Designing a minibinder against a methyltransferase type 11 domain-containing protein

A tryptophan stands out on one strand of the target, a methyltransferase type 11 domain-containing protein, in a region where nonpolar strand residues meet loops bearing aromatic and charged side chains. The binder is a helical miniprotein of 63 residues.

The target sequence, which may be one domain of the protein: MKILDACCGGKMFWYEKALPFVTFQDIRAGVKEYSGGRKIRIEPNHVGDVTSMDFADGAFDVVIFDPPHMIRAGKTSWLNIKYGKLPEEWESWITKAFAECFRVLRSNGILVFKWNSAQIPFAKVVKLSPYRPILGDKRASTKWTIFVKMEMLIKNNSQE

The starting binder: DDDDFFDLDQYTEEQRAEMQEVIDTAKNPAELVAGAAAVAKKHGVGVMRFVMNVLMQAIKQQR

In silico complex, binder last:
């Protein structure tokens, strides 16, 4: 089984940060320092852009998609440094990222999506996915949502 | 605590046995998720956390 962590950042939810079956991707790499002398280590084993990835169609069984979730943050703020910042054209960026995550995901594969709704509501972001979600945590401002790459879950103007 | 998120000791022996049954019988990741969600609901445990634990165990076992 092959896993992609598409925007791995500091690998904050990985107990094991060097699993051989996980591709840890981020567009950033290195040690970042922020206010209070705090540091984050962004140590991808693959430096790449989630919106245009170097992986074949269906390369992964599981994709974890924990993208930047803020459009307003100071460049030196700990939030921006820890999580990154979305571009001004965030709708297009998220749309492309979802499309690429599902492209590299195997048929019947699982996408695990993490989103914090502090600046952009989850409802606006989930609309940008080409597939409908099947399961999620509805109780917190940070949501974990499961998608499955199945034909019956494909969003289409003529289907429900 | 983030360290405890994937610790199977948070679950009972019965819950772990049913987790393993889901892993053993699922034909694809979609069935794995659906089976794990049903077990979580049956036991009144957090559904997303349980589903994530099932996925990680399935990954470790399929190496």
């Amino acid at each position: 089984m092959k896993i992609l962590d598409a925007c791995c950042g500091g690998k904050m939810f990985w107990y094991e940060k060097a699993l051989p079956f996980v591709t840890f991707q981020d567009i950033r790499a290195g040690v970042k320092e922020y206010s209070g002398g705090r540091k984050i280590r962004i140590e991808p084993n693959h430096v790449g852009d989630v919106t245009s990835m170097d992986f074949a169609d269906g390369a992964f069984d599981v994709v974890i998609f924990d993208p930047p979730h803020m459009i307003r943050a100071g460049k030196t703020s700990w939030l921006n440094i820890k999580y990154g910042k979305l571009p001004e054209e965030w709708e297009s960026w998220i749309t492309k990222a979802f499309a690429e995550c599902f492209r590299v995901l195997r048929s019947n594969g699982i996408l695990v999506f993490k989103w914090n709704s502090a600046q952009i509501p989850f409802a606006k972001v989930v609309k940008l996915s080409p597939y409908r979600p099947i399961l999620g945590d509805k109780r917190a401002s940070t949501k974990w949502t499961i998608f499955v790459k199945m034909e019956m879950l494909i969003k289409n103007n003529s289907q429900e | 605590d983030d360290d405890d998120f994937f610790d199977l000791d948070q679950y009972t022996e019965e819950q772990r046995a049913e987790m393993q049954e889901v892993i053993d019988t699922a034909k694809n990741p979609a069935e794995l998720v659906a089976g794990a969600a049903a077990v979580a609901k049956k036991h009144g445990v957090g559904v997303m956390r349980f589903v994530m634990n099932v996925l990680m165990q399935a990954i470790k076992q399929q190496r």

Every structure and outcome here comes from computation, with no affinity measured. Each variant is compared with the parent, meaning the best design up to that point, and the parent stays unless a variant outranks it.

1. The starting binder has no reliable placement on the target, so Val51 in its third helix has no assignable partners. What does V51K do? The variant ranks lower. It cannot be placed either, so contacts do not explain the cost of exchanging a small nonpolar side chain for a long, charged one.

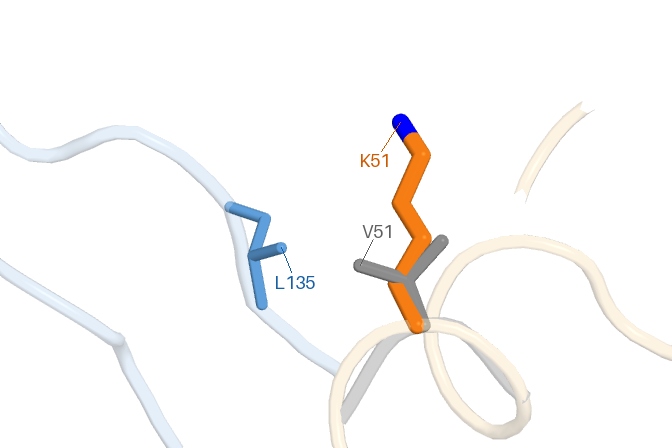
V51K near target Leu135, with the old binder overlaid on the new pose, the old side chain gray, the new one orange and the target blue. Only one of the repeated predictions is pictured each time, with dashes for its possible hydrogen bonds; some don't hold up in repeat predictions, and the text doesn't count them.

2. Binder Leu55, on the same helix, also lacks known contacts. Does shortening it with L55V matter? The ranking is essentially unchanged, and leucine stays. The binding geometry remains too uncertain to interpret.

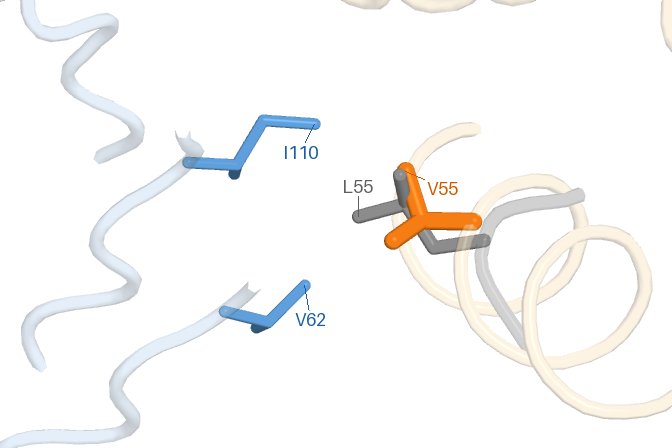
L55V beside target Val62 and Ile110.

3. Binder Asp4 lies in the N-terminal loop and Ala37 in the second helix, neither with defined partners. How do D4R and A37M fare together? This variant ranks far higher and becomes the parent. The binder now has a credible placement, with Arg4 grazing target Tyr15 and Met37 grazing target Leu135. Longer side chains may help it reach the surface, but such light contacts hardly explain the gain, and neither replacement can be credited alone.

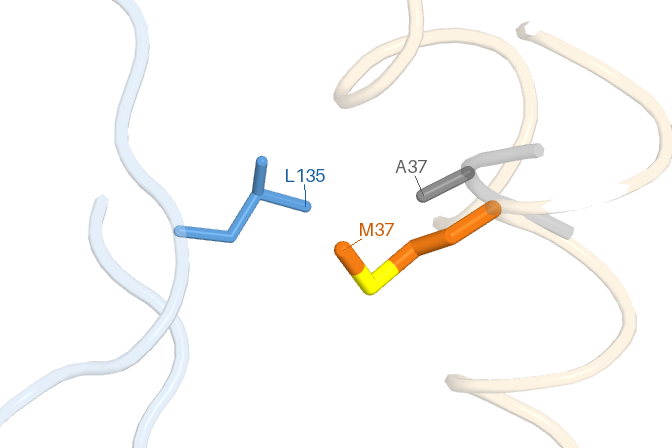
A37M beside target Leu135.

4. In the binder's N-terminal loop, Phe6 rests against target Phe13 and Tyr15. What follows from adding a hydroxyl with F6Y? The replacement is expected to enhance affinity and is carried forward. Tyr6 gives up Phe13 but stays against Tyr15 and forms a backbone hydrogen bond to it. Binder Asp3 also reaches target Met12 and Lys114, though it nears the like-charged Asp66. The benefit may come from reseating the whole loop.

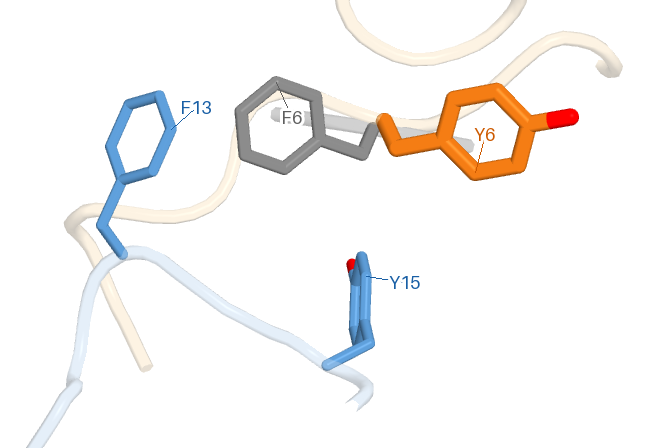
F6Y with target Phe13 and Tyr15.

5. Binder Ile59, late in the third helix, touches target Ile3, Trp14 and Phe21. What is the effect of removing one carbon with I59V? The variant ranks far worse. Val59 keeps Ile3 and Phe21 but misses Trp14, while binder Asp3 and Arg4 lose some packing. In this parent, isoleucine's extra reach may help position both helix and loop.

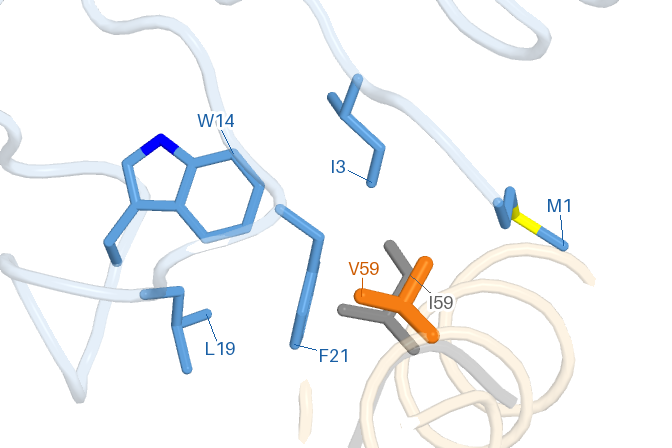
I59V among target Ile3, Trp14 and Phe21.

6. Binder Arg4 lies against target Phe13, Trp14 and Tyr15. Pro29, in the binder's second helix, meets target Asp61, Val62, Gly109 and Ile110, while Gln57 in its third has no stable partner. Where do R4D, P29A and Q57K leave the design? It ranks far lower, and can no longer be placed with confidence. Losing arginine's long chain beside the aromatics and proline's ring against the strands could each hurt, but their effects cannot be separated here.

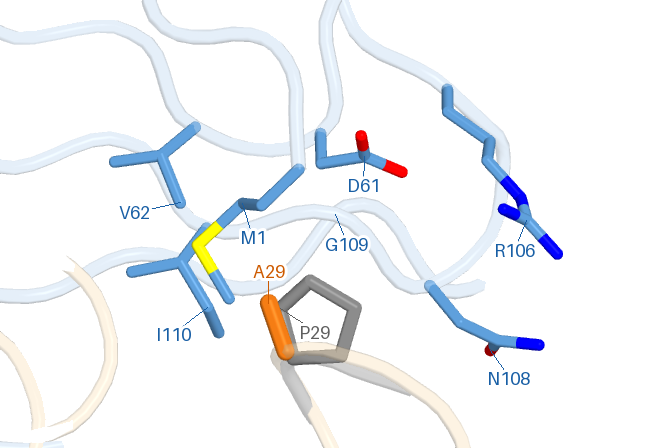
P29A with target Asp61, Val62, Gly109 and Ile110.

7. From the third helix, binder Met48 spans target Leu135, Asp137, Trp144, Thr145 and Ile146. How does M48T compare? It is expected to reduce affinity greatly. Thr48 hydrogen-bonds to the backbone of target Gly136 and touches Gly136 and Asp137, but leaves the large nonpolar side chains. The new polar bond apparently cannot repay the loss of methionine's hydrophobic reach.

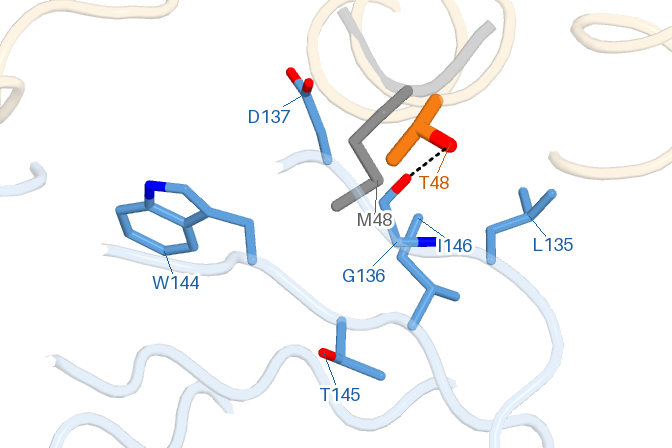
M48T with target Leu135, Gly136, Asp137, Trp144 and Ile146.

8. Binder Pro29 sits against target Asp61, Val62, Gly109 and Ile110, and binder Arg49, in the third helix, lies near the similarly charged target Arg139. What happens with P29R and R49Y? The pair ranks far worse, with no dependable binding geometry. Any relief of repulsion seems outweighed, perhaps because a long, charged arginine fits poorly where proline sat, although the tyrosine may also contribute.

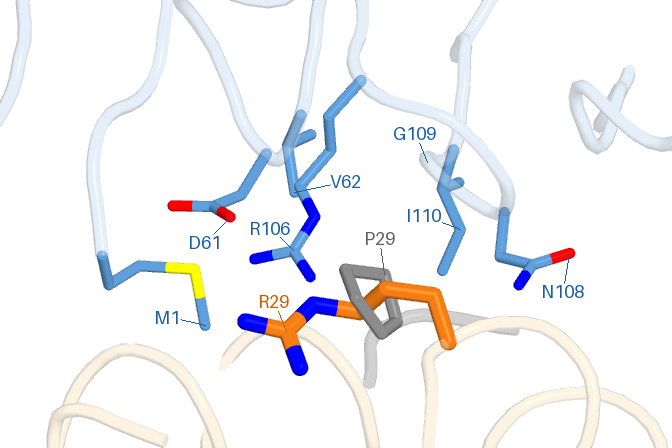
P29R with target Asp61, Val62, Gly109 and Ile110.

9. Binder Ala30, in the second helix, touches target Asn108, and their backbones share a hydrogen bond. What does the larger side chain of A30L bring? The variant ranks much lower. Leu30 contacts target Val148 in place of Asn108, binder Pro29 picks up target Arg106, and binder Asp3 leaves target Met12 and Lys114. The bulk probably prevents the close backbone approach and shifts the binder.

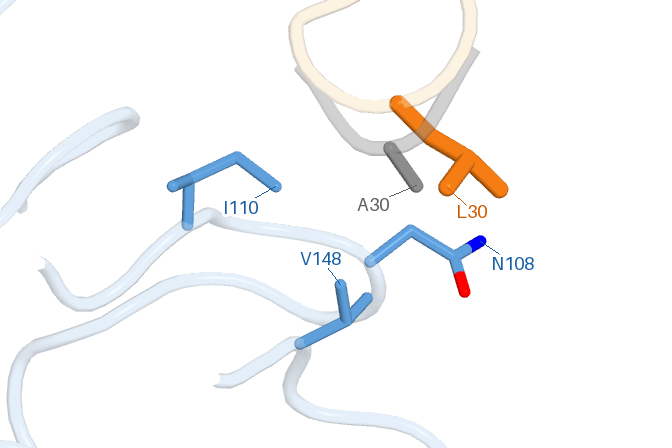
A30L with target Asn108, Ile110 and Val148.

10. Binder Asp2, in the N-terminal loop, makes a backbone hydrogen bond to target Arg139, while Pro29 occupies its patch around target Val62 and Ile110. How does D2N with P29A rank? Far below the parent. Asn2 only brushes Arg139, and Ala29 retains target Gly109 and Ile110 but loses Asp61 and Val62. Binder Gln62 also loses its hydrogen bond to target Met1. Proline's ring likely matters for the fit, though each of its replacements comes with other changes.

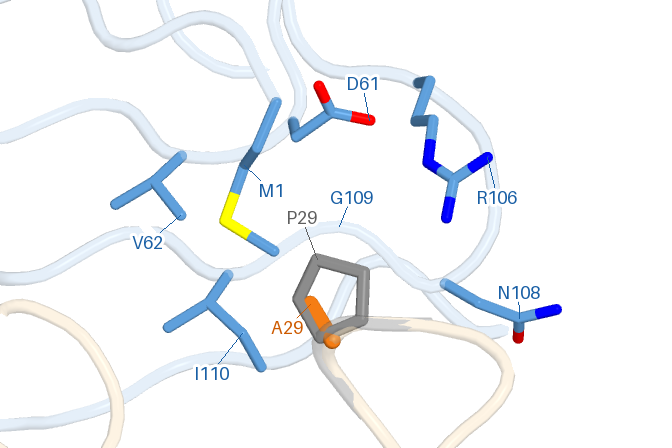
P29A near target Asp61, Val62, Gly109 and Ile110.

11. Binder Phe5 leans on target Trp144 from the N-terminal loop, whereas the C-terminal Arg63 has no lasting contact. What is the result of F5V and R63E? Together they are expected to reduce affinity. Val5 has no consistent partner, Glu63 just reaches target Phe21, and binder Asp3 leaves target Met12 and Lys114. Lost aromatic packing is a plausible cause, but the charge reversal cannot be excluded.

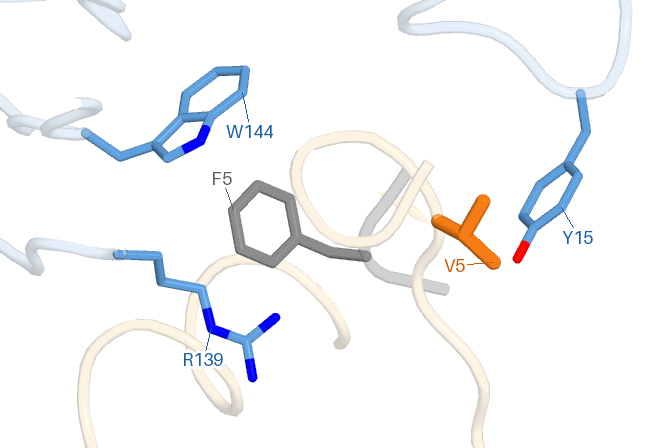
F5V with target Tyr15, Arg139 and Trp144.

12. Binder Gly46, in the loop before the third helix, has no regular partner. On that helix, Val47 touches target Leu135, and Ile59 touches target Ile3, Trp14 and Phe21. How do G46N, V47A and I59V perform? The variant ranks better, and all three pass into the parent. Asn46 skims target Asp137, Ala47 keeps Leu135, and Val59 keeps only Phe21. Binder Phe5 gains target Phe13, binder Met37 settles on Leu135, and binder Leu55 trades target Ile110 for Met1. Since I59V alone was very costly, the other replacements probably reseat the helix so that valine is tolerated.

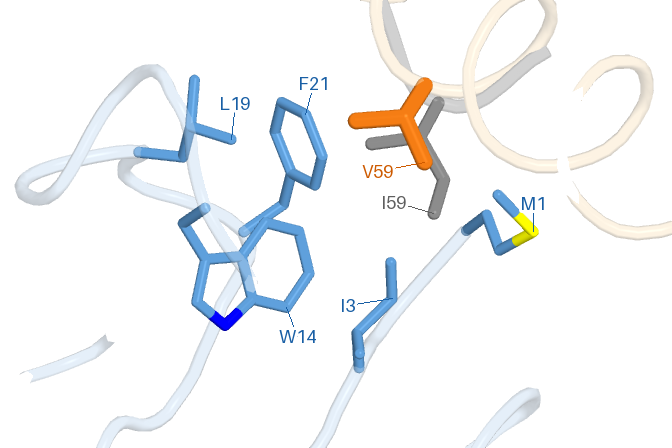
I59V near target Met1, Ile3, Trp14 and Phe21.

13. Binder Met37 now rests on target Leu135 from the second helix. What does reverting it with M37A do? The design ranks lower. Ala37 makes no persistent contact, which suggests that methionine's length is useful for covering this nonpolar strand residue.

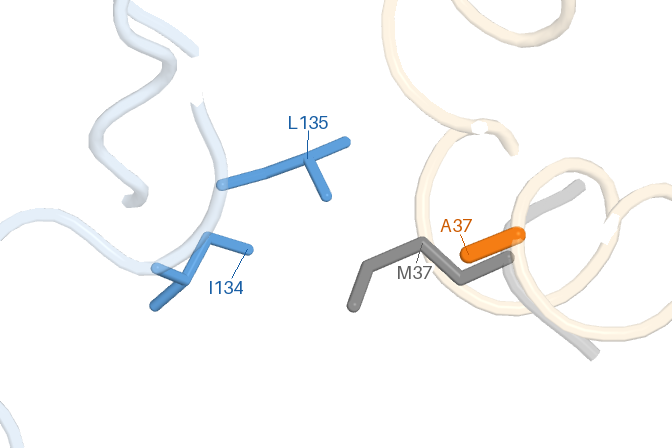
M37A beside target Ile134 and Leu135.

14. Binder Asp3 touches target Met12 and Trp144 and forms a salt bridge with Lys114, near Asp66. Binder Arg4 lies along target Phe13, Trp14 and Tyr15, and binder Arg63 now touches target Leu19 and forms a salt bridge with Glu16. What comes of neutralizing all three with D3L, R4V and R63N? The variant ranks far worse. Leu3 keeps only Trp144, Val4 scarcely reaches Phe13 and Tyr15, and Asn63 moves to target Phe21. The loss of both salt bridges and much loop packing likely explains this, in unknown proportions.

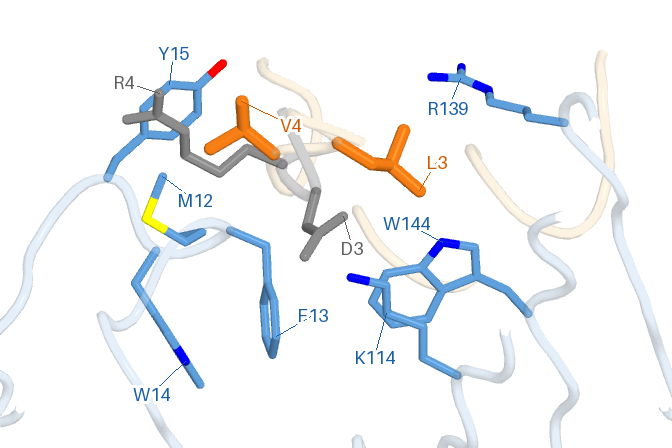
D3L and R4V with target Met12, Phe13, Tyr15, Lys114 and Trp144.

15. Binder Ala38, in the second helix, has no sustained target contact, and Arg49 remains near target Arg139. How do A38E and R49Q fare? They are expected to reduce affinity. Neither new side chain holds a contact, and binder Asp3 loses its packing against target Lys114 and Trp144. Removing the like-charge pairing is apparently not enough to offset the costs.

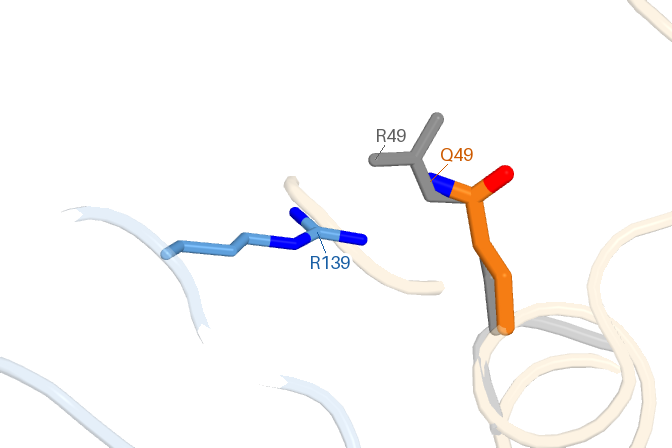
R49Q beside target Arg139.

16. What about A38E alone, with binder Ala38 again lacking a partner and Arg49 retained? This also ranks worse. Glu38 finds no stable partner, while binder Leu55 gains target Ile110 and binder Val59 gains target Ile3, so the contacts do not explain the decline. The glutamate could account for the previous result, leaving the effect of R49Q unresolved.

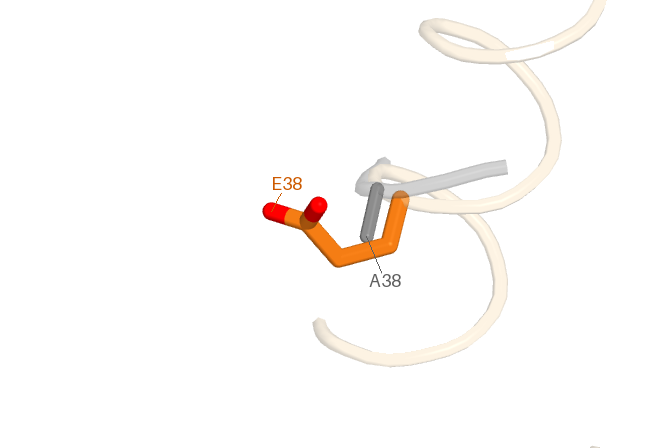
A38E, with no target residue close enough to be drawn.

17. Binder Asp3 pairs with target Lys114 and touches Met12 and Trp144. Binder Met48 covers target Leu135, Gly136, Asp137, Trp144 and Ile146. Gln62, ending the third helix, touches target Met1 and Phe21 and hydrogen-bonds to the Met1 backbone. Where do D3V, M48F and Q62I rank? Lower than the parent. Phe48 keeps methionine's partners, but Val3 only grazes target Met12 and Phe13, and Ile62 keeps its packing without the hydrogen bond. Binder Arg4 also leaves target Phe13 and Trp14. The lost polar interactions are likely contributors, although phenylalanine's own effect is not isolated.

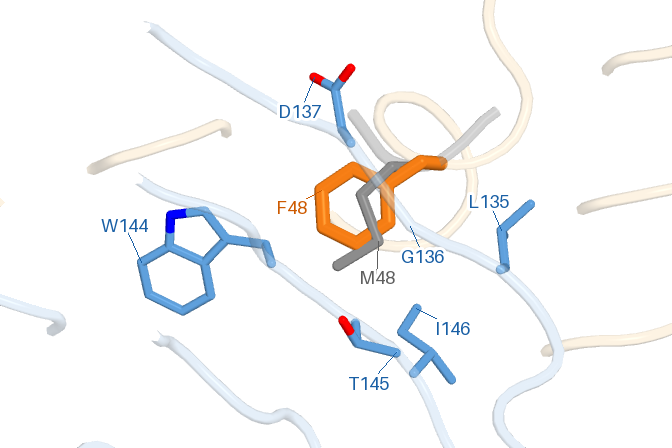
M48F with target Leu135, Asp137, Trp144 and Ile146.

The best design overall is variant 12, which carries D4R, F6Y, A37M, G46N, V47A and I59V. It ranks far higher than the start and has a confidently predicted interface.

Its sequence: DDDRFYDLDQYTEEQRAEMQEVIDTAKNPAELVAGAMAVAKKHGVNAMRFVMNVLMQAVKQQR

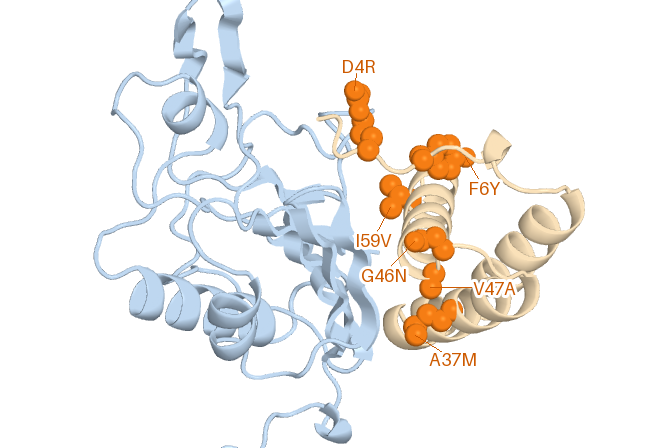
The final complex, with the target pale blue, the binder pale orange and side chains that differ from the start as orange spheres.

Against this target, the predictions favor long, flexible nonpolar side chains over the strands: binder Met48 across target Leu135, Trp144 and Ile146, with binder Met37 also on Leu135. They favor compact residues in the second helix, where Ala30 allows a backbone hydrogen bond with target Asn108 and, on less direct evidence, Pro29 fits against target Val62 and Ile110.

In the binder's N-terminal loop, they favor Tyr6 against target Tyr15. Combined replacements also point to an acidic residue at binder position 3 for target Lys114, arginine at 4 along the target's aromatic loop, and an aromatic ring at 5 for target Trp144. At the other end, similar evidence supports binder Gln62 bonding to the target's Met1 backbone and binder Arg63 pairing with target Glu16. Binder position 59 supplies nonpolar contact with target Phe21, with valine accepted only alongside G46N and V47A.

The predictions disfavor a short polar residue at binder position 48, bulk at 30, truncation at 37 and glutamate at 38, as well as combinations that strip the polar interactions from the binder's two ends.